# Designing an antibody against an XRE-family regulator

The target is an Actinomycetes DNA-binding transcriptional regulator with an XRE-family helix-turn-helix domain.

Target sequence: MPAPTPDLRALGVEVAHQRKERGWSIDRLAEATGVHRKTIIEIEAGRVAARISTLHGIAHALGVPLPDLVAPVCARHPKAVGRPTPLVEK

Starting antibody Fv, numbered sequentially along its heavy (H:) and light (L:) chains: VH: QVQLQQSGPRLVRPSQTLSLTCAISGDSITRINMFWSWIRQSPSRGLEWLGRTEYFGSWHNDYAVSVKSRITVNPDTSRNQFTLQLNSVTPEDTALYYCARLPYSYKPSARHYWGQGTLVTVSS VL: QSALTQPASVSGSPGQSITISCTGTSSNIGKSLHITWYQQHPDKAPKVLLYYRNKRPSGVSSRFSGSKSGNTASLTISGLQAEDQADYHCSSFSASGEVVFGGGTKLTVL

Predicted structure:
């Protein structure tokens, strides 16, 4: 069975959120990571599947662990077999 | 260990500038993912974040919208300290002022530190 | 008006568990990973109990725990002790990068 497609738009929204929460512009994140400004724009728009090395550099600069940055990639996938869904308000 | 020591005047007249200094020992002001912050506390407003400076290759400052037109936070790497300047103060600026190192990090080594507090009274 | 809503006071008896809520919006509590809880005794600076939603610094008792659901963060104190009587504050980042605080909760240990 093929794996679900990663949600690159949700990842991009999370990157933009973490950047803005830091008070950073796209140019500031580019400076901090050495990633080209255009690449950051494409990542935040969900238009590219960034390499894990790029995402690791972004997570480091933003002060968050890589798992937390990329968690949204799977957030809208079908429920995993064998893992009960907690009863959670909203 | 890390200590933040505040200094500055405790009485300021309306329309003047409030200036406070926070000296850092046990850490460098250029440590990444650390927000060098000013926060104040009053009975009517509780805790209120005023602004910060941070270093990540270059300096970046952010200020609360409520004071953005009147505030400046300046780092000084040679003295390992940072200052607060709040212009055109009114009695509503009377508060207990704190400097703080507030990490933007999940790591346990990124600890929070607060200065001792400086009660500033704005009064004619 | 505080950006984050906390109850003004809560009380409990020694040995009980209590929970202090901190409700914001989707743009702060709902989205931020950097939620911090402070304990403040009279005439003292705030002391961090929890950071990054639920992480506890070394030296902070495991009786303090944190969680988040939707736009509400919660601090739980188990096994209440007299020394827990203090003010408790939550904070979060906003989407624009500001830090916002709750109005504070006075905990009384009966």
């Amino acid at each position: 069975m093929p794996a679900p497609t990663p949600d690159l738009r949700a990842l991009g929204v999370e990157v933009a959120h973490q950047r803005k929460e830091r008070g950073w512009s796209i140019d500031r994140l580019a400076e901090a990571t050495g990633v080209h400004r255009k690449t950051i724009i494409e990542i935040e728009a969900g238009r590219v599947a960034a390499r894990i090395s790029t995402l690791h550099g972004i997570a480091h600069a933003l002060g968050v662990p890589l798992p937390d940055l990329v968690a949204p990639v799977c957030a809208r996938h079908p429920k995993a077999v064998g893992r009960p869904t907690p009863l959670v308000e909203k | 260990q890390v200590q933040l020591q505040q200094s500055g005047p405790r009485l300021v007249r309306p329309s003047q500038t409030l200036s406070l200094t926070c000296a850092i020992s046990g850490d460098s002001i250029t440590r990444i993912n650390m927000f060098w912050s000013w926060i104040r506390q009053s009975p009517s407003r509780g805790l209120e974040w005023l602004g910060r400076t941070e270093y990540f290759g270059s300096w970046h400052n952010d200020y609360a919208v409520s004071v953005k037109s009147r505030i400046t936070v300046n780092p000084d790497t040679s003295r390992n300290q940072f200052t607060l300047q709040l212009n055109s103060v009114t009695p509503e600026d009377t508060a207990l002022y704190y400097c703080a190192r507030l990490p933007y990090s999940y790591k346990p080594s990124a600890r929070h530190y607060w200065g001792q507090g400086t009660l500033v009274t704005v009064s004619s | 008006q505080s950006a984050l809503t906390q109850p003004a006071s809560v009380s409990g008896s020694p040995g009980q568990s209590i929970t202090i809520s901190c409700t914001g919006t989707s743009s702060n509590i709902g989205k931020s990973l950097h939620i911090t809880w402070y304990q403040q005794h009279p005439d003292k600076a705030p002391k961090v109990l929890l950071y990054y939603r639920n992480k506890r610094p070394s030296g902070v008792s495991s009786r303090f725990s944190g969680s988040k659901s939707g736009n509400t963060a919660s601090l739980t104190i188990s096994g209440l002790q007299a020394e827990d009587q203090a003010d408790y504050h939550c904070s979060s980042f906003s989407a624009s990068g500001e830090v916002v605080f709750g109005g504070g909760t006075k905990l009384t240990v009966l």

All structures and binding outcomes here are computed predictions, not measurements.

## The third loops and CDR-L2

Problem: Does changing H:tyrosine 104 to leucine diminish predicted binding?

Solution: Yes, so the start remains the working design. This CDR-H3 tyrosine hydrogen-bonds to target Gln18 and Glu21 and rests against Glu21, Arg22 and Leu62. Leucine lacks its ring and hydroxyl, but the variant cannot be placed reliably, leaving its contacts unknown.

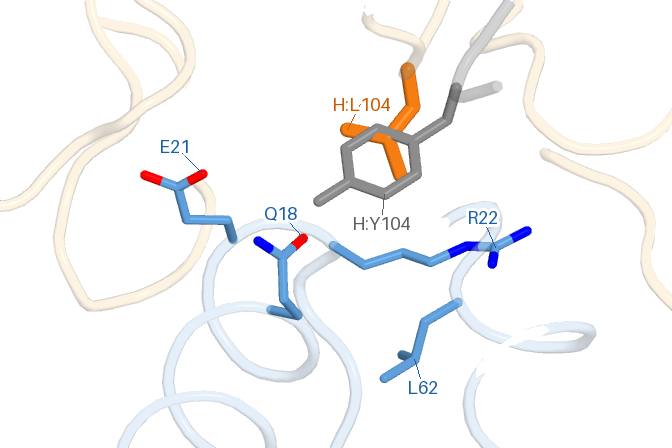
H:tyrosine 104 (gray) to leucine (orange), with target Gln18, Glu21, Arg22 and Leu62 (blue). Dashes in these pictures mark polar contacts in a single prediction; only those that persist from model to model count as bonds in the text.

Problem: Before I order L:alanine 95 to glycine, is it expected to hurt binding?

Solution: No, it helps and is kept. Either residue only grazes target Lys20 and Glu21 from CDR-L3. Hydrogen bonds to target Gly63 and His60 appear elsewhere while a salt bridge to Arg22 disappears, suggesting an indirect effect.

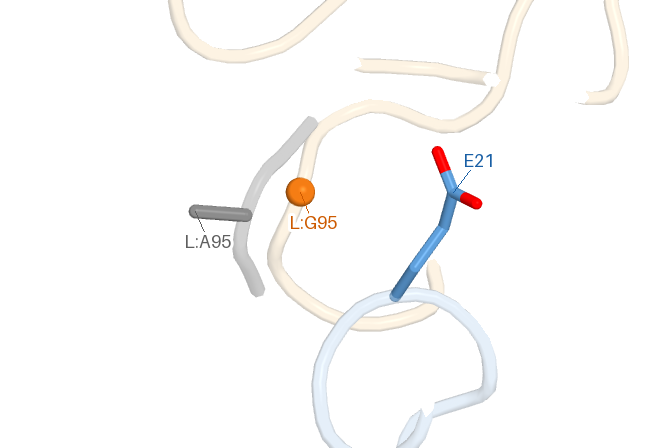
L:alanine 95 to glycine, with target Glu21.

Problem: Is the L:asparagine 54 to leucine variant predicted to bind worse than the working design?

Solution: No, better, and it is carried forward. Neither CDR-L2 residue touches the target steadily. H:Ile32 and H:Asn33 gain contacts with target His60 as H:Lys107 loses one, but no direct explanation emerges.

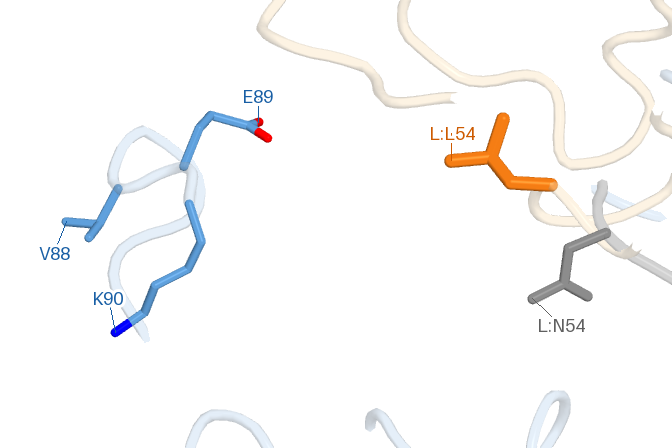
L:asparagine 54 to leucine, with target Val88, Glu89 and Lys90.

## The heavy-chain loops and CDR-L3

Problem: Is modelled binding diminished by H:histidine 60 to arginine with H:tyrosine 104 to leucine?

Solution: Yes, diminished. In CDR-H2, arginine preserves histidine's contacts with target Gly23 and Trp24. Leucine keeps target Arg22 but loses Glu21 and Leu62, and is the likelier cause because it also hurts alone.

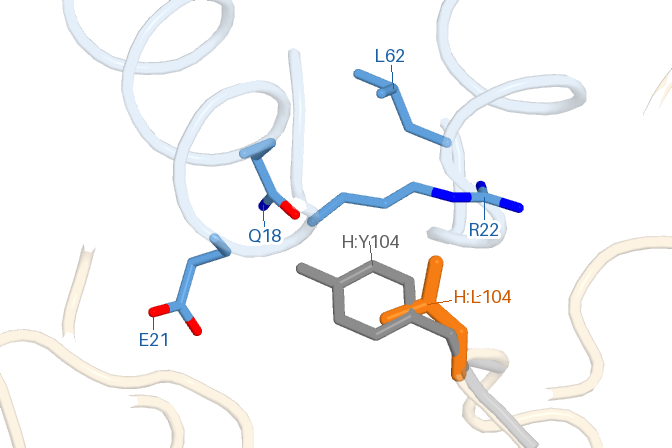
H:tyrosine 104 to leucine, with target Gln18, Glu21, Arg22 and Leu62.

Problem: Before ordering H:serine 58 to aspartate, should I expect binding to suffer?

Solution: Yes, it suffers. This CDR-H2 serine hydrogen-bonds to target Arg28 and Glu31. Aspartate keeps only its backbone bond to Arg28 and brings negative charge beside Glu31, probably repelling it.

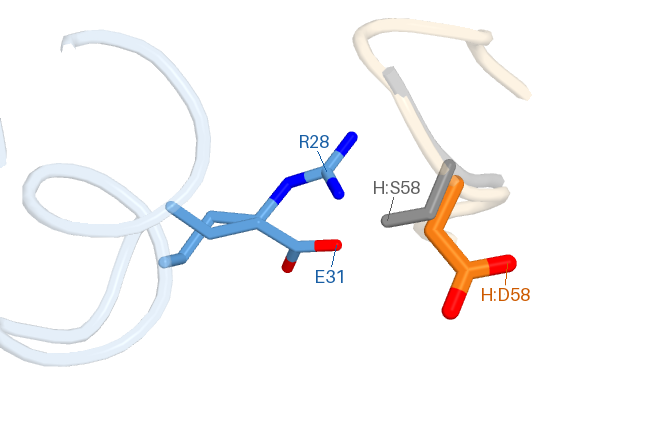
H:serine 58 to aspartate, with target Arg28 and Glu31.

Problem: Is predicted binding worse with H:phenylalanine 35 to glutamine and H:serine 58 to tyrosine?

Solution: Yes, far worse. Glutamine gives up the CDR-H1 ring's packing against target Arg22. Tyrosine lies against target Glu31 without serine's hydrogen bonds. This trial cannot separate the two costs.

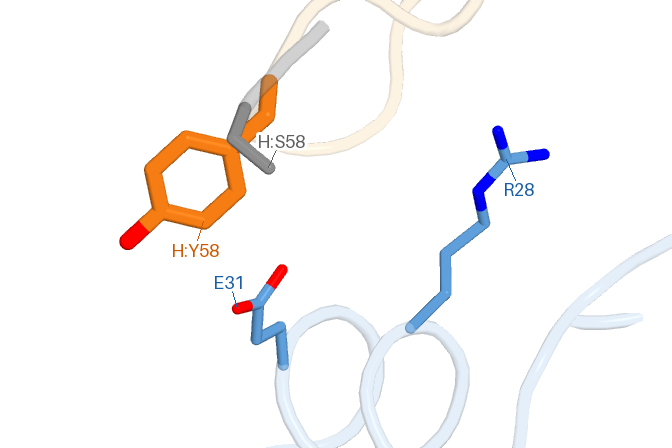
H:serine 58 to tyrosine, with target Arg28 and Glu31.

Problem: Does L:glycine 97 to glutamate diminish computed binding?

Solution: Yes, greatly. The CDR-L3 glycine makes backbone-to-backbone hydrogen bonds with target Lys20 and Glu21. So close an approach may leave no room for an acidic side chain, though the variant has no reliable structure to confirm this.

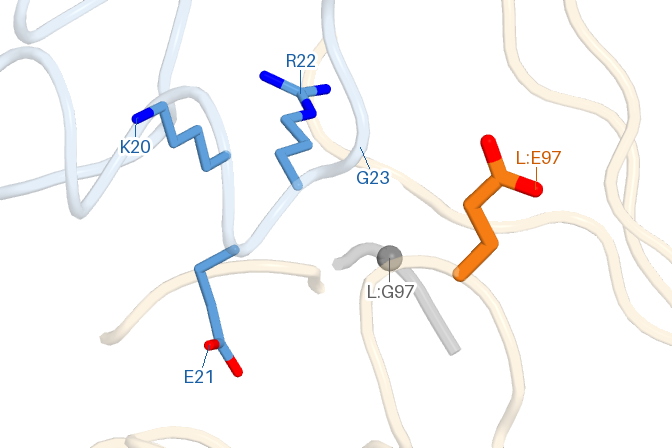
L:glycine 97 to glutamate, with target Lys20, Glu21, Arg22 and Gly23.

Problem: Before I order H:serine 58 to lysine, is it predicted to hurt binding?

Solution: No, it is essentially neutral, and serine stays. Lysine retains the backbone bond to target Arg28, and its packing and salt bridge with Glu31 plausibly offset the lost side-chain hydrogen bonds.

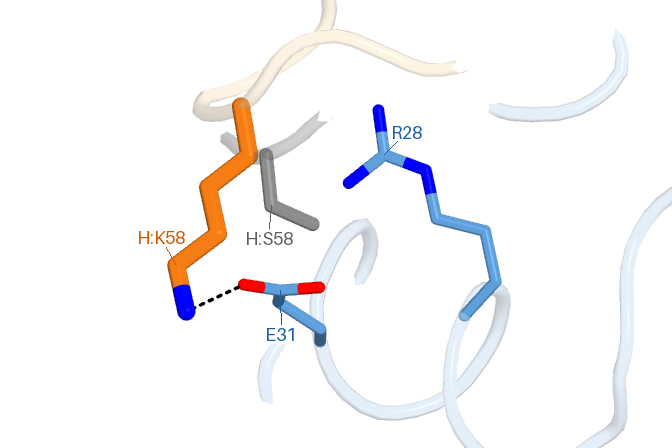
H:serine 58 to lysine, with target Arg28 and Glu31.

## CDR-L1 and the heavy-chain loops

Problem: Is the L:histidine 34 to arginine variant predicted to bind worse than the working design?

Solution: No, better, and the change is kept. Histidine scarcely reaches target Glu21 from CDR-L1. Arginine hydrogen-bonds to the backbone of target Gly63, against which H:Tyr106 now also packs. The longer reach probably helps.

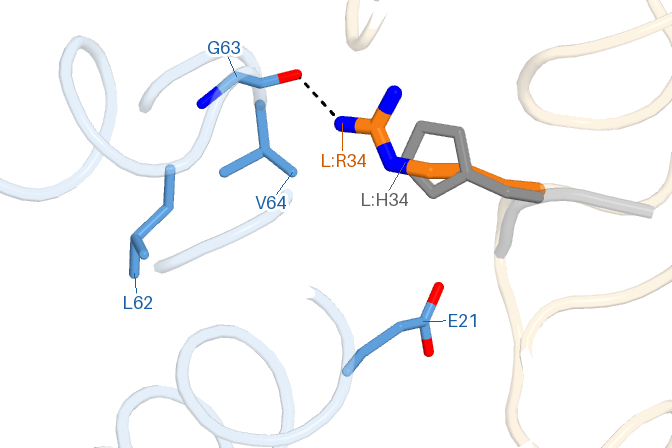
L:histidine 34 to arginine, with target Glu21, Leu62, Gly63 and Val64.

Problem: Is modelled binding diminished by H:histidine 60 to arginine with H:lysine 107 to serine?

Solution: Yes, diminished. Arginine holds target Gly23 and Arg28 but loses histidine's packing against Trp24. Neither residue at H:107, in CDR-H3, makes lasting contact. The lost packing may matter, but neither change is tested alone.

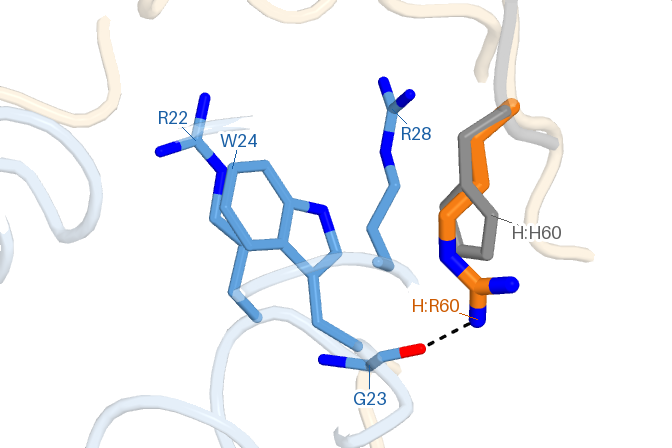
H:histidine 60 to arginine, with target Arg22, Gly23, Trp24 and Arg28.

Problem: Before ordering L:lysine 31 to arginine with L:leucine 33 to lysine, should I expect weaker binding?

Solution: No, the pair helps and joins the working design. In CDR-L1, arginine maintains the packing against target His17. Where leucine merely brushed target Gln18 and Glu21, lysine forms a salt bridge with Glu14. That bridge is a plausible contributor, although the credit belongs to the pair.

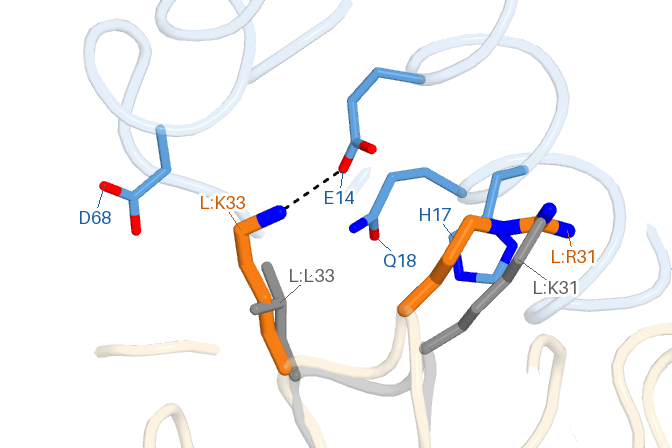
L:leucine 33 to lysine and L:lysine 31 to arginine, with target Glu14, His17, Gln18 and Asp68.

Problem: Is the H:asparagine 33 to glutamine variant a worse predicted binder?

Solution: Yes, it is worse. The CDR-H1 asparagine hydrogen-bonds to target Arg22 and the backbone of target His60. Glutamine keeps only the latter bond, and contacts with target Gly23 and Trp24 lapse elsewhere. Its extra methylene may misplace the amide.

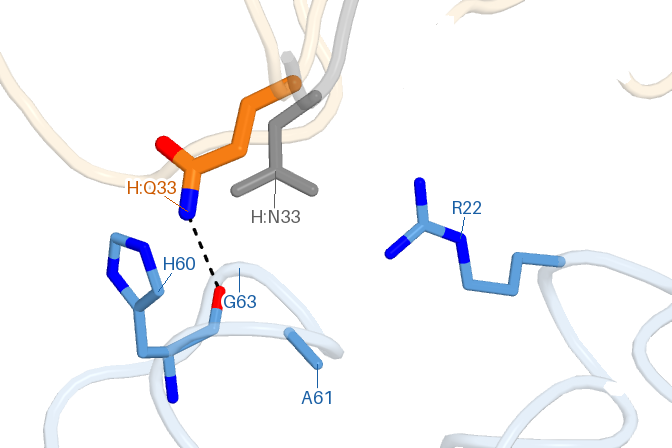
H:asparagine 33 to glutamine, with target Arg22, His60, Ala61 and Gly63.

## Around target Glu21 and Arg22

Problem: Does L:phenylalanine 93 to proline diminish predicted binding?

Solution: No, it is about the same, and phenylalanine stays. Both residues rest against target Glu21, suggesting that this CDR-L3 contact needs no aromatic ring.

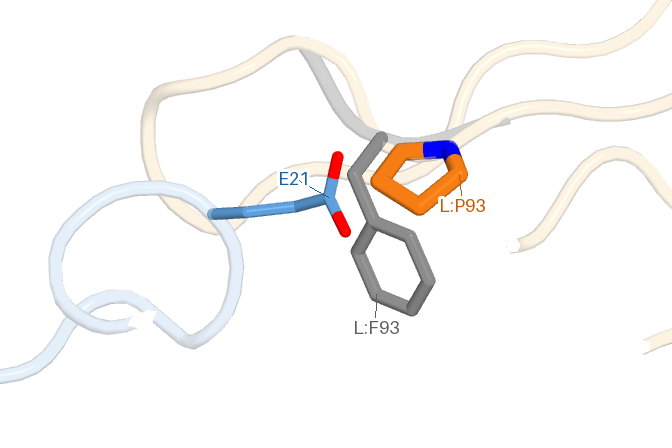
L:phenylalanine 93 to proline, with target Glu21.

Problem: Before I order H:tyrosine 104 to valine, is it expected to hurt binding?

Solution: Yes, it hurts. Valine touches only target Arg22, losing the hydrogen bonds to Gln18 and Glu21 and the packing against Glu21 and Leu62. It seems too short to span the site.

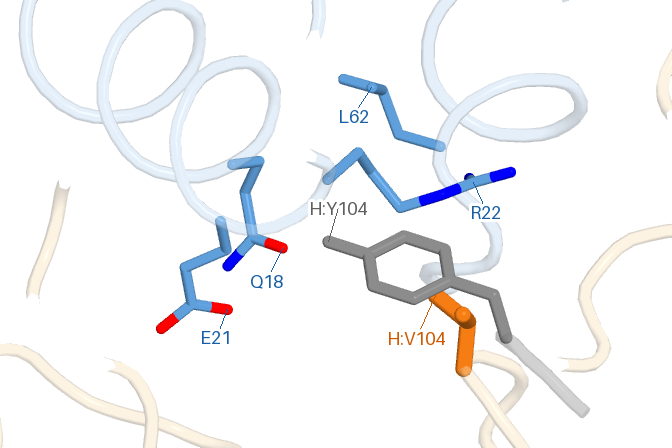
H:tyrosine 104 to valine, with target Gln18, Glu21, Arg22 and Leu62.

Problem: Is computed binding worse with L:arginine 34 to threonine?

Solution: Yes, far worse. In the working design, arginine now forms a salt bridge with target Glu21 and hydrogen-bonds to Gln18 and the backbones of Leu62 and Gly63. Short, uncharged threonine sustains none of this, which probably explains the drop.

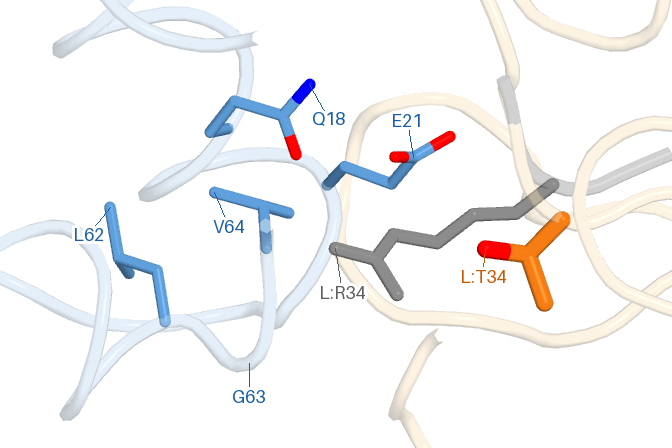
L:arginine 34 to threonine, with target Gln18, Glu21, Leu62, Gly63 and Val64.

Problem: Is predicted binding diminished by H:glutamate 54 to threonine with L:serine 27 to leucine?

Solution: Yes, sharply. The CDR-H2 glutamate forms a salt bridge with target Arg22 and both hydrogen-bonds to and packs against Trp24, whereas threonine just grazes Arg22. Either residue at L:27, in CDR-L1, only skims target His17. The contacts point toward losing glutamate, but the trial does not isolate it.

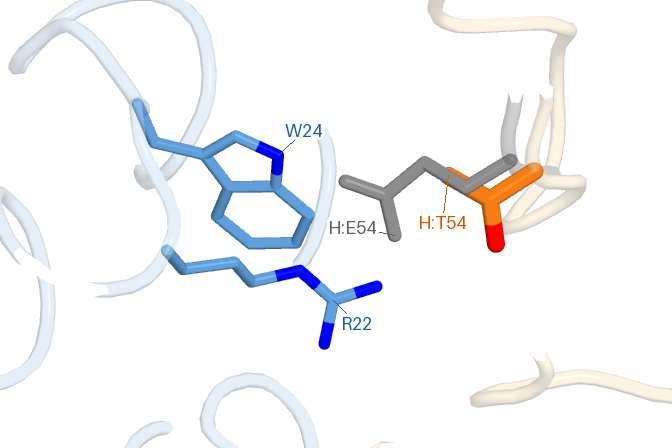
H:glutamate 54 to threonine, with target Arg22 and Trp24.

Problem: Before ordering H:tyrosine 104 to asparagine, should I expect binding to suffer?

Solution: Yes, it suffers. Asparagine trades tyrosine's contacts for a hydrogen bond to the backbone of target Leu62 and packing against Gly63. The antibody shifts, bringing H:Arg52 near the like charge of target Arg22. Polarity alone apparently cannot replace tyrosine.

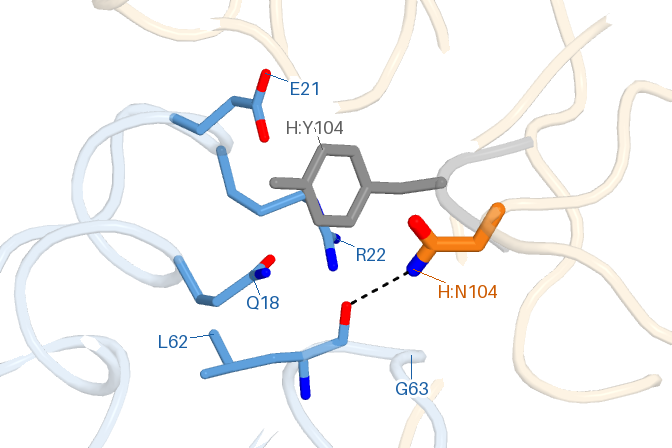
H:tyrosine 104 to asparagine, with target Gln18, Glu21, Arg22, Leu62 and Gly63.

Problem: Is the L:arginine 34 to tyrosine variant predicted to bind worse than the working design?

Solution: Yes, far worse. Tyrosine bonds to the backbone of target Gly63 and leans on Val64, but loses Gln18, Glu21 and Leu62. Reach seems insufficient without arginine's charge and multiple hydrogen-bond donors.

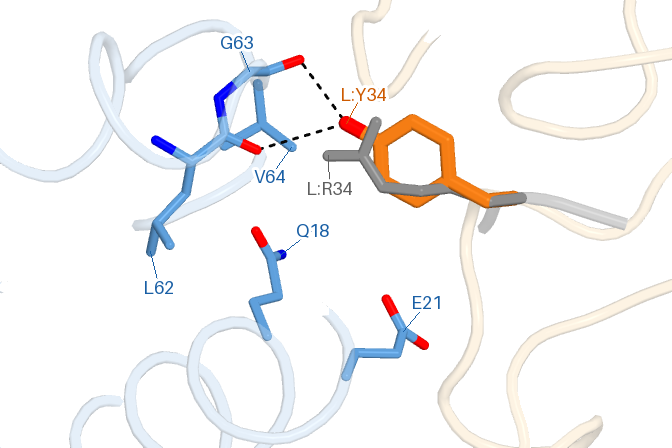
L:arginine 34 to tyrosine, with target Gln18, Glu21, Leu62, Gly63 and Val64.

## The whole interface

The best design, predicted to bind far better than the start, carries L:alanine 95 to glycine, L:asparagine 54 to leucine, L:histidine 34 to arginine, L:lysine 31 to arginine and L:leucine 33 to lysine.

Final sequence: VH: QVQLQQSGPRLVRPSQTLSLTCAISGDSITRINMFWSWIRQSPSRGLEWLGRTEYFGSWHNDYAVSVKSRITVNPDTSRNQFTLQLNSVTPEDTALYYCARLPYSYKPSARHYWGQGTLVTVSS VL: QSALTQPASVSGSPGQSITISCTGTSSNIGRSKRITWYQQHPDKAPKVLLYYRLKRPSGVSSRFSGSKSGNTASLTISGLQAEDQADYHCSSFSGSGEVVFGGGTKLTVL

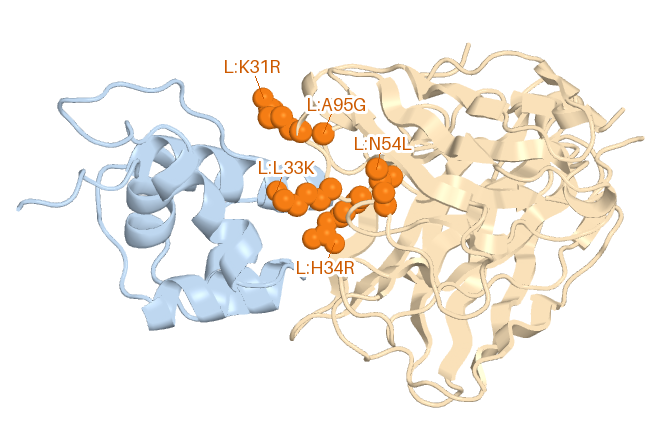
The final complex, with the target pale blue, the binder pale orange and side chains differing from the start as orange spheres.

The predictions favor tyrosine at H:104 and arginine at L:34, each linking target Gln18 and Glu21 to the region around Leu62. In the confidently modelled interface, positive L:Lys33 and L:Arg53 meet target Glu14 and Asp68. Target Arg22 takes the short amide of H:Asn33, along with acidic H:Glu54 and aromatic H:Phe35, though those two are tested only in paired changes.

The predictions also favor glycine at L:95 and leucine at L:54, for unclear reasons, and accept serine or lysine at H:58 and phenylalanine or proline at L:93. They argue against acids at H:58 or L:97, smaller residues at H:104, and giving up the long, positive side chain at L:34.